The target is an NlpC/P60 domain-containing protein from Flavobacteriaceae.

Target sequence: MNRKLLLLILILSFITFRYCTQGKSENSKENVSENSQVLKVDKLLKVANSYKGVAYRAGGTSRKGMDCSGLVNTSFKQINVSLPRSSKAMSTHGKAIDLNEVQIGDLLFFDIARLKGGVNHVGLVTSTSNGNIQFIHSTTSKGVIVSSMNEAYWKKEFVKAKRIL

Starting minibinder sequence: SKKFERRYRILQIERQMALTLIAMARMEIEMAERNGDKKDTREYKAMLRFLMRALRQVKREMRETMVMLKAARRLEAANNQ

Predicted complex (target, then binder):
Amino acid sequence: MNRKLLLLILILSFITFRYCTQGKSENSKENVSENSQVLKVDKLLKVANSYKGVAYRAGGTSRKGMDCSGLVNTSFKQINVSLPRSSKAMSTHGKAIDLNEVQIGDLLFFDIARLKGGVNHVGLVTSTSNGNIQFIHSTTSKGVIVSSMNEAYWKKEFVKAKRIL
Amino acid sequence: SKKFERRYRILQIERQMALTLIAMARMEIEMAERNGDKKDTREYKAMLRFLMRALRQVKREMRETMVMLKAARRLEAANNQ
Repeated sequence: MNRKLLLLILILSFITFRYCTQGKSENSKENVSENSQVLKVDKLLKVANSYKGVAYRAGGTSRKGMDCSGLVNTSFKQINVSLPRSSKAMSTHGKAIDLNEVQIGDLLFFDIARLKGGVNHVGLVTSTSNGNIQFIHSTTSKGVIVSSMNEAYWKKEFVKAKRIL
Repeated sequence: SKKFERRYRILQIERQMALTLIAMARMEIEMAERNGDKKDTREYKAMLRFLMRALRQVKREMRETMVMLKAARRLEAANNQ
């Protein structure tokens, strides 16, 4: 067989293999949506975690200081998702999620010093490993930290969970 | 993350196929040049240019797939599945 013809046949086989493998994996509506969500949640967590140690500041939305909803609002803005500025307004958005179905990227809403069940605090879930729901939030005493739903205080003050993404 | 792992493995095969074909094309160019065959030299060089472009595309897709794979693995490790 002519060596040029052999090389052309092998190149054609390569092109055909590429075409077949690309066509199967690309651009189904479901695949594009899933890939987009994976990247959004990954970026959201990276951005939120980058704020660890930032001091509390009422009305703050920057590394100079953040409040609870400022942390969440700013983090979601980085993935082009607009949320209301207050934790109370945020708590009316998204899909309601039972605490046992919470996933990373979900929001947890709390009523600190609960009197009548009003939302006044928000955190962003960063881990659910081994049933330990951890969330990042800005606290008045320690700034931006990660806390756990295994702590009695947060479990007691919990109101509801929402999924935005 | 299984779909990204499978995609990455397929891209590894495609990269190896491209590298092998590039090596063959380069050998054919050298032989055609030695023989003074200007037509064959031109044709093999065109094949090499195509294969180099294809290799760059495969490598780009490998990087993109690896980004997706790492993101998926981080989310899986953070979630209690």

All structures and outcomes here are computed predictions of the binding interface, not measurements.

Step 1 makes the substitutions R7K/F50Y/E61K. Binder R7 sits near the like-charged target R18, binder F50 rests on target I11 and I15, and binder E61 forms a salt bridge with target R18 and a hydrogen bond to Q22. Does this trio confer improved recognition of the target?

Prediction: No; recognition is about the same, and the starting design remains the running best. K7 pairs with target E26, and Y50 adds contact with target F14 and a hydrogen bond to R18. However, K61 places a positive charge beside that arginine, so gains and losses may cancel.

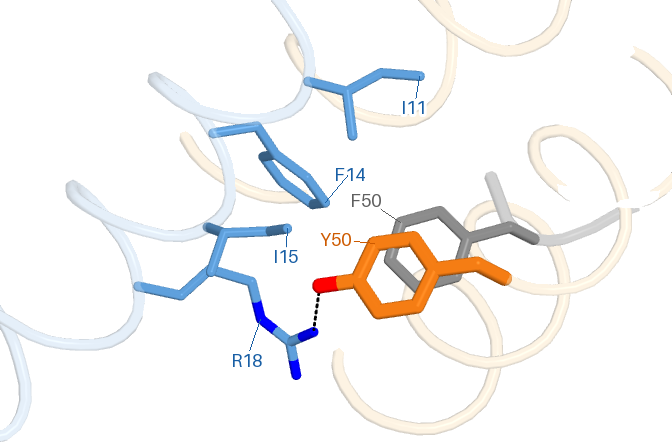
F50Y beside target I11, F14, I15 and R18, with the old side chain gray, the new one orange and target residues blue. Here and below, any dashes link polar atoms that lie close in one sampled model; a bond that most other predictions lack is treated as absent in the text.

Step 2 tries K3W in the binder's first helix, where the lysine forms a salt bridge with target E34. Is binding preserved in this variant?

Prediction: Yes, essentially preserved, and the substitution is not kept. The tryptophan gives up the bridge and only grazes target S25, which suggests that this charge pair alone contributes little.

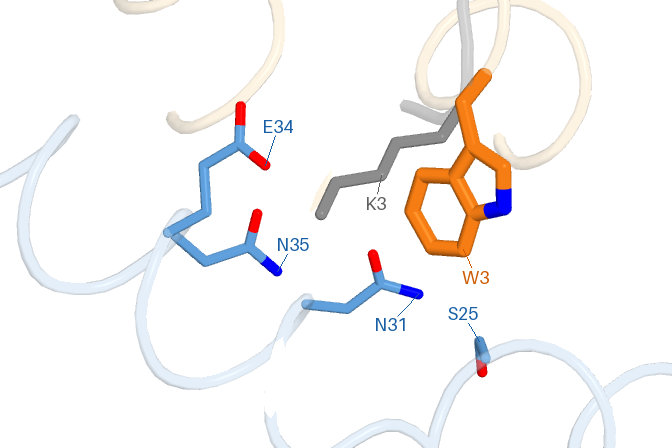
K3W with target S25, N31, E34 and N35.

Step 3, K3R, replaces the same lysine, the partner of target E34. Is this a neutral change as far as binding goes?

Prediction: No, it's beneficial, and this variant becomes the running best. Binder R3 forms salt bridges with target E26 and E34, lies against N31 and hydrogen-bonds to N35. Arginine's broad guanidinium group can engage several polar partners at once, which probably suits this acidic, amide-rich patch.

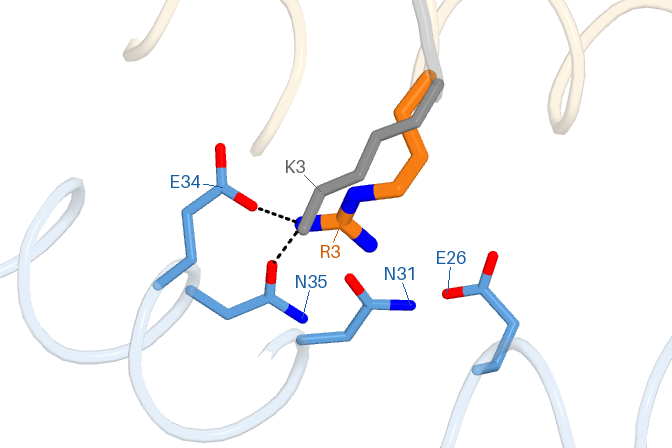
K3R with target E26, N31, E34 and N35.

Step 4 combines R7N/D40Y/N80T. In the running best, binder R7 leans on target Q22 and E26, binder D40 pairs with target K4, and binder N80, in the tail, makes backbone hydrogen bonds to target S129 and N130. Does the combination cost us anything in binding?

Prediction: No cost; binding holds, but the running best stays. N7 hydrogen-bonds to target E26, Y40 loses the salt bridge, and T80 keeps only the bond to target S129. The original contacts seem dispensable, though opposing effects could be hidden.

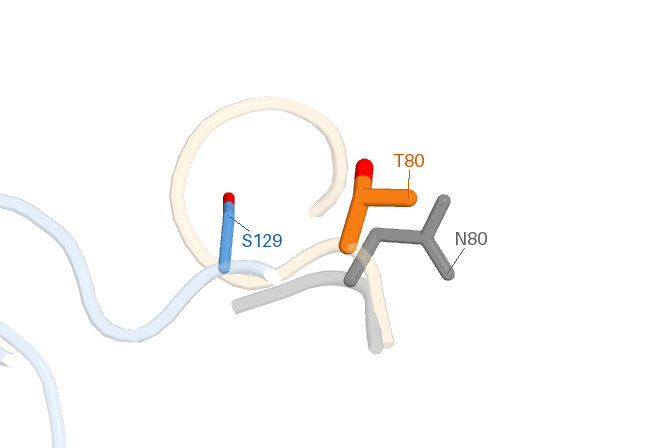
N80T with target S129.

Step 5 introduces M31F in the first helix, where the methionine rests against target R3. Would it tighten or loosen the grip on the target?

Prediction: Neither, likely, so methionine stays. Phenylalanine meets the same arginine, and its ring apparently offers no advantage over a flexible nonpolar chain.

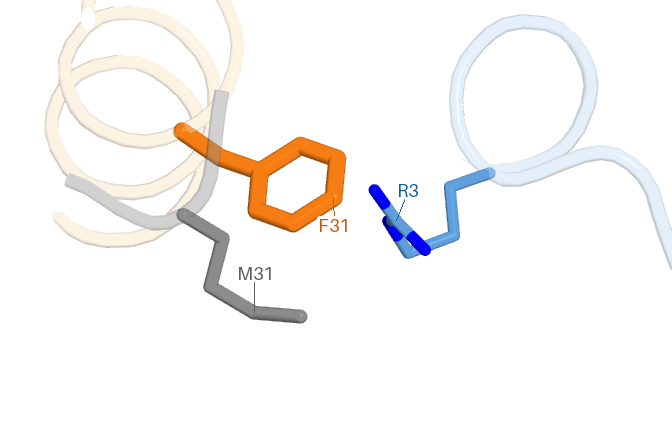
M31F with target R3.

Step 6 is E14Q. This first-helix glutamate lies against target F17 and R18, forming a salt bridge with R18 and a hydrogen bond to T21. How does the variant fare compared with the running best?

Prediction: It fares about equally and is set aside. Glutamine keeps the packing and hydrogen-bonds to both target R18 and T21, so a neutral polar group of similar shape seems able to stand in for the charge.

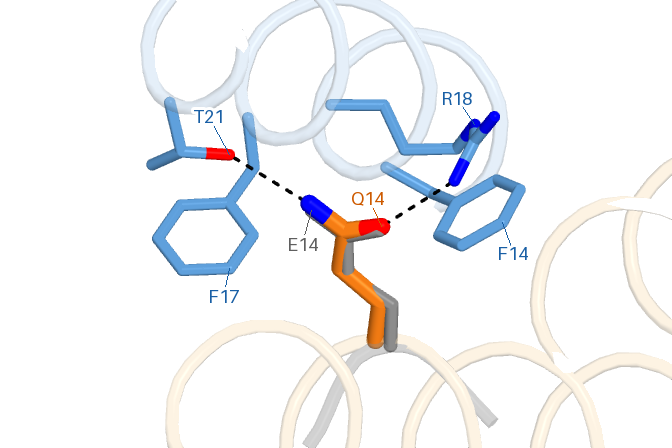
E14Q with target F14, F17, R18 and T21.

Step 7 brings A18D/L21Y/V58A. Binder A18 touches target F14, binder L21 nestles among target L10, I11 and F14, and binder V58, in the second helix, meets target R18. Do these substitutions confer improved recognition?

Prediction: No, recognition worsens greatly, and all are discarded. D18 forms a salt bridge with target R18, Y21 keeps the leucine's neighbors, and A58 scarcely reaches the target. Binder I10 and I13 also lose contact with target F17. A charge and a bulkier ring in this nonpolar region may disturb how the helices fit, but no single substitution can be blamed.

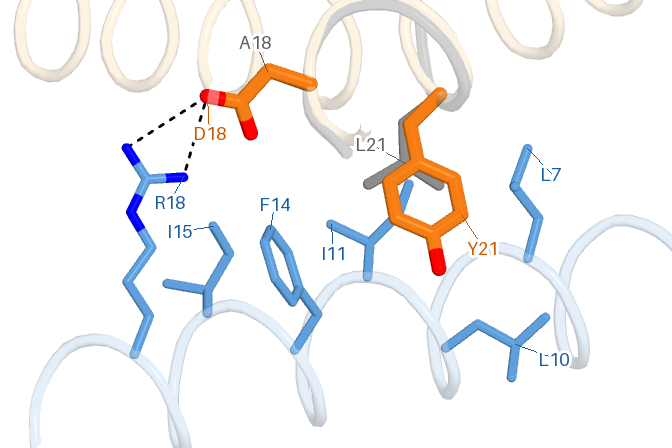
L21Y and A18D with target L7, L10, I11, F14, I15 and R18.

Step 8, I10V, shortens a first-helix side chain that sits on target F17 and T21. Is binding preserved in this variant?

Prediction: Yes, essentially preserved, and isoleucine is retained. Valine reaches both target residues, so a smaller branched side chain appears sufficient.

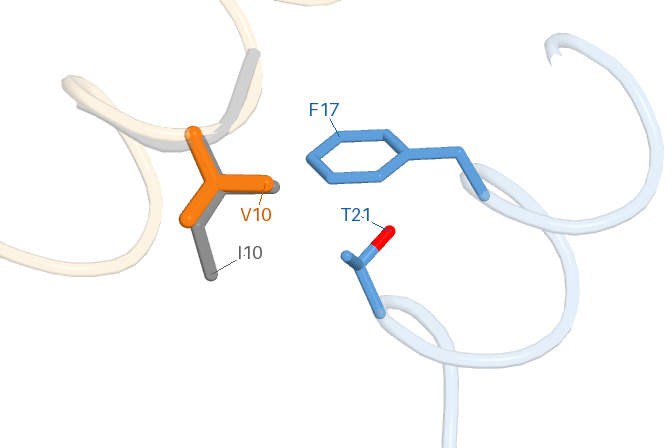
I10V with target F17 and T21.

Step 9 places A78Y at the end of the second helix. The alanine touches target I104, while its backbone hydrogen-bonds to target S127, T128 and S129. Is A78Y neutral for binding?

Prediction: Yes, neutral, and it is not carried forward. Tyrosine reaches target L45 as well as I104, but only the backbone bond to S127 survives. The extra packing may be offset by the lost hydrogen bonds.

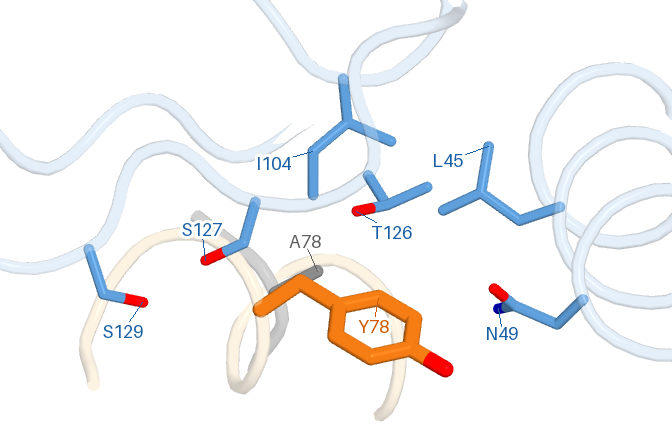
A78Y with target L45, I104, S127 and S129.

Step 10 makes L21I, at the leucine surrounded by target L10, I11 and F14. Does it cost us anything in binding?

Prediction: No cost; binding holds, and leucine stays. Isoleucine contacts the same residues, although binder M24 loses touch with target L7. The patch seems to accept either shape of aliphatic side chain.

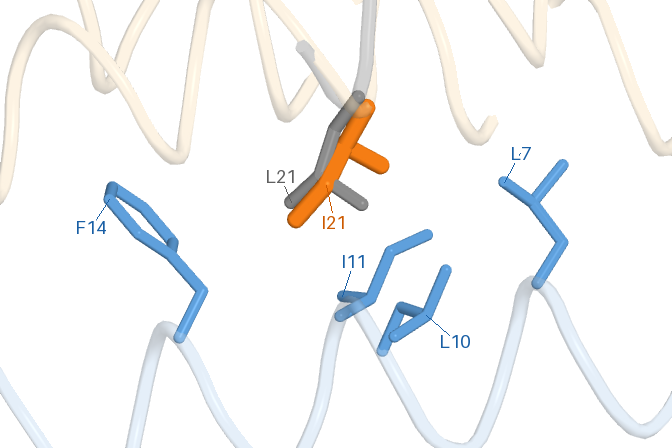
L21I with target L7, L10, I11 and F14.

Step 11 alters the second helix with M47R/A72S/R74K. Binder M47 covers target L7, L8 and I11, binder A72 brushes target V38, and binder R74 pairs with target D42 near the like-charged K46. Would these changes tighten or loosen the grip?

Prediction: Neither, likely, leaving the running best unchanged. R47 still lies on target L8 and I11, presumably through its hydrocarbon stem, and S72 remains marginal. K74 keeps the salt bridge without the close approach to target K46. Keeping most of the old contacts may explain the tolerance.

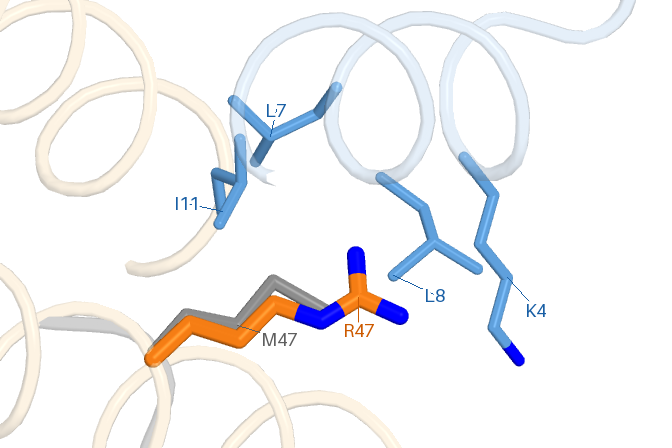
M47R with target K4, L7, L8 and I11.

Step 12 tests E28N, at a first-helix glutamate that rests on target R3 and forms a salt bridge with it. How does this variant compare with the running best?

Prediction: It fares about equally and is not adopted. The shorter, uncharged asparagine only skims target R3 and L7. Salt bridges at an interface's edge compete with water, which may be why this one is expendable.

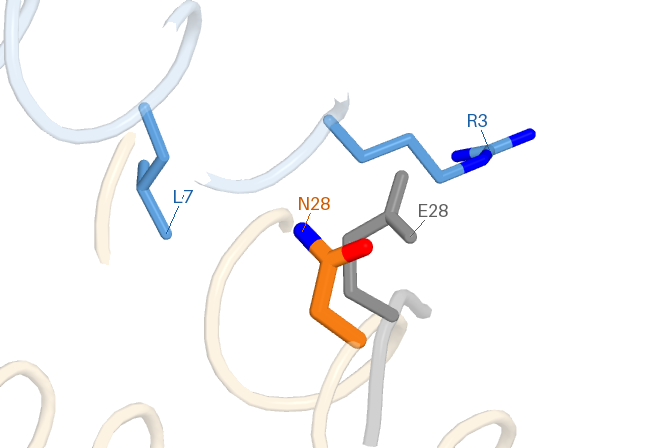
E28N with target R3 and L7.

Step 13 applies R7T to the binder arginine lying along target Q22 and E26. Does it improve recognition of the target?

Prediction: No; recognition is unaffected, so arginine remains. Threonine trades those contacts for a hydrogen bond to target S25. Together with the lysine and asparagine variants, this suggests that the position accommodates varied polar side chains.

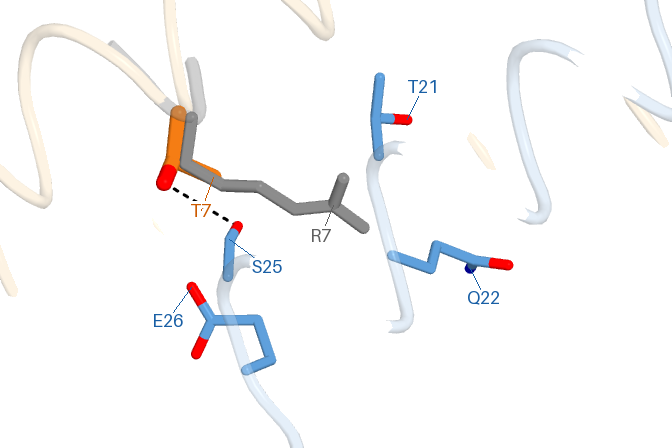
R7T with target T21, Q22, S25 and E26.

Step 14 makes N79S in the binder's tail, where the asparagine touches target I104 and hydrogen-bonds to T128. Is binding preserved in this variant?

Prediction: Preserved and improved, making this the new running best. Serine has only faint contact with target I104, T128 and S129, so the contacts do not explain the gain.

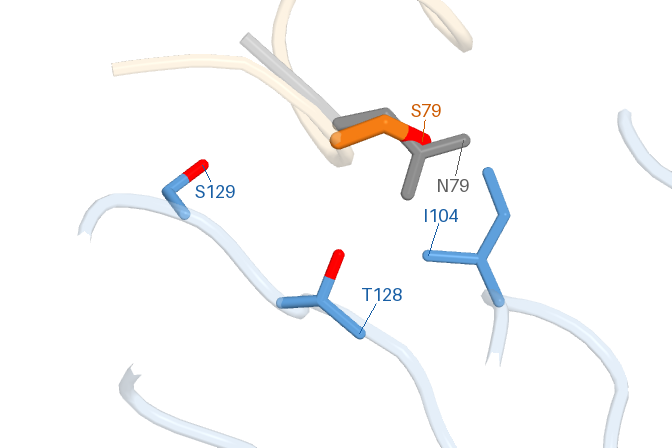
N79S with target I104, T128 and S129.

Step 15 introduces A54E in the second helix, where the alanine meets target F14. Is it a neutral change for binding?

Prediction: Yes, neutral, and alanine is kept. Glutamate maintains that contact and adds a salt bridge to target R18, while binder R3 loses its bridge to target E26. That exchange, or the cost of stripping water from a carboxylate, may cancel any benefit.

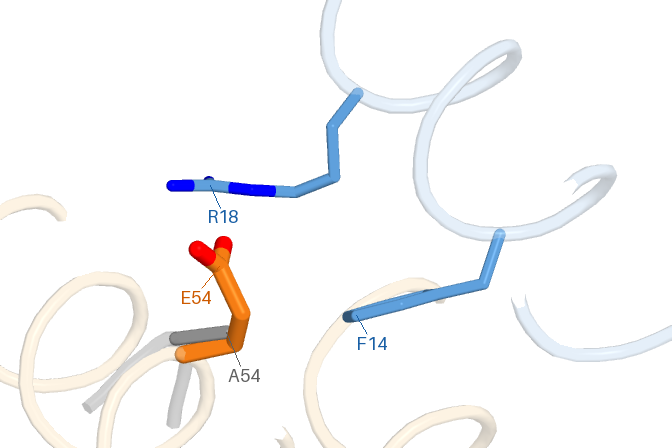
A54E with target F14 and R18.

Step 16 combines I10L/E14K/F50M. Binder I10 rests on target F17 and T21. Binder E14 contacts both and pairs with target R18, while binder F50 covers target I11 and I15. Does this set cost us any binding?

Prediction: Yes, some binding is lost, and the set is dropped. L10 keeps its partners, K14 loses the salt bridge, and M50 hardly reaches the target. Binder V58 and E61 also lose their interactions with target R18. A positive charge near that arginine and thinner packing at position 50 are both plausible causes, but this step cannot separate them.

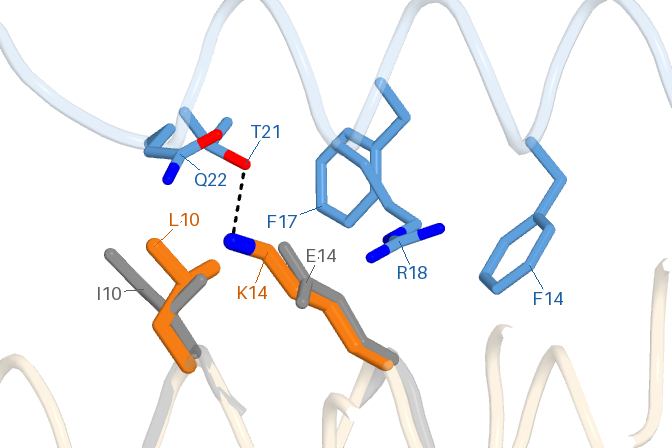
E14K and I10L with target F14, F17, R18, T21 and Q22.

Step 17 makes A71I/A78L/Q81N toward the binder's C-terminus. Binder A71 touches target D42, binder A78 meets target I104 and bonds through its backbone to S127, T128 and S129, and binder Q81 grazes target S129 and N130. Would these substitutions tighten or loosen the grip?

Prediction: Tighten it, and all three enter the running best. I71 adds packing against target V38, and L78 against target S127, while N81 has no stable contact. Unlike tyrosine, leucine at 78 retains backbone bonds to target T128 and S129. Fuller packing probably helps, though no substitution is tested alone.

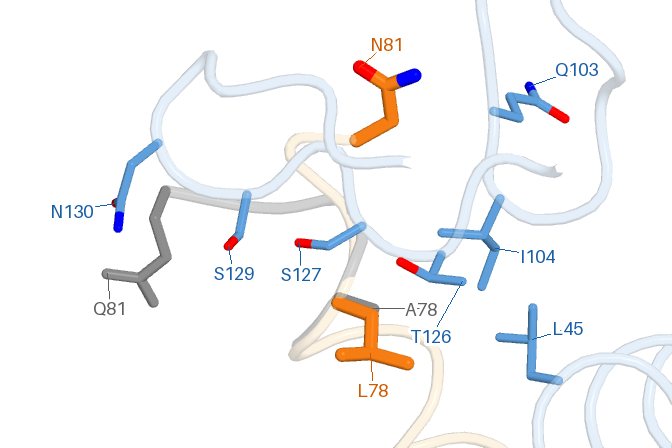
A78L and Q81N with target L45, I104, S127, S129 and N130.

Step 18, S79N, restores the original asparagine where serine lightly touches target I104, T128 and S129. How does this variant fare compared with the running best?

Prediction: It fares about equally, so serine stays. N79 lies against target Q103 and I104 and hydrogen-bonds to T128 and the I104 backbone, but binder N80 loses contacts with target T128, S129 and N130. The neighboring tail residues may trade interactions, and serine's earlier advantage may depend on the surrounding sequence.

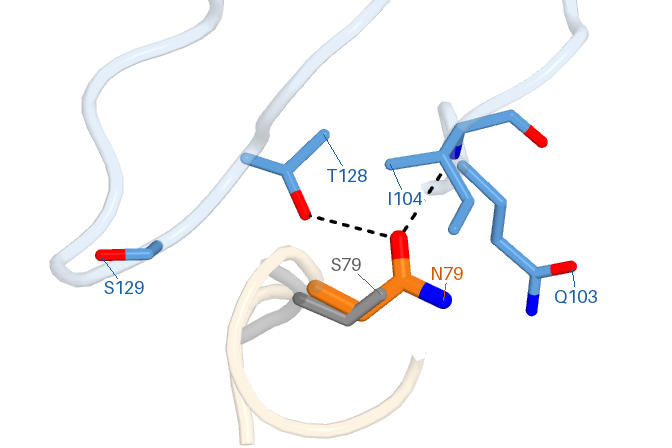
S79N with target Q103, I104, T128 and S129.

The best design overall carries K3R/A71I/A78L/N79S/Q81N. It is predicted to bind far better than the starting design, and its interface is modelled with confidence.

Final sequence: SKRFERRYRILQIERQMALTLIAMARMEIEMAERNGDKKDTREYKAMLRFLMRALRQVKREMRETMVMLKIARRLEALSNN

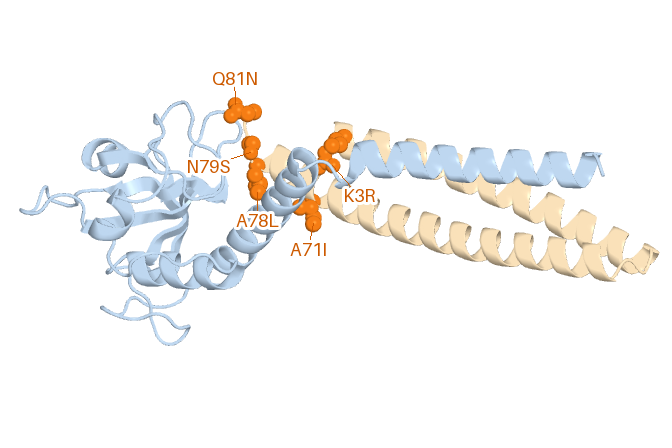
The whole final complex, with the target pale blue, the binder pale orange and side chains that differ from the start as orange spheres.

For this target, the predictions favor a nonpolar face along target L7, L10, I11, F14, I15 and F17. Binder I10, I13, M17, A18, L21 and M24 supply it from one helix, and Y44, M47, F50, L51 and A54 from the other. Similar aliphatic residues are tolerated at binder positions 10 and 21. Beside this face, target R18 is met by binder E14, V58 and E61, with glutamine serving equally at 14.

The predicted gains come near the binder's ends. Arginine is favored at position 3, facing target N31, E34 and N35. Larger aliphatic residues at 71 and 78, introduced together with N81, flank binder L75 against target V38, D42 and I104 while preserving backbone bonds to target S127 through S129. Serine at 79 helps in one background and ties with asparagine in another, and binder positions 7, 28, 31 and 40 accept the alternatives tried.

The predictions disfavor the combination of charge at binder position 18, a bulky ring at 21 and a smaller residue at 58, as well as the set that reverses the charge at 14 and removes the ring at 50. They also give little reward for simply adding a salt bridge to target R18, and instead favor keeping the nonpolar face intact while extending contacts at the binder's ends.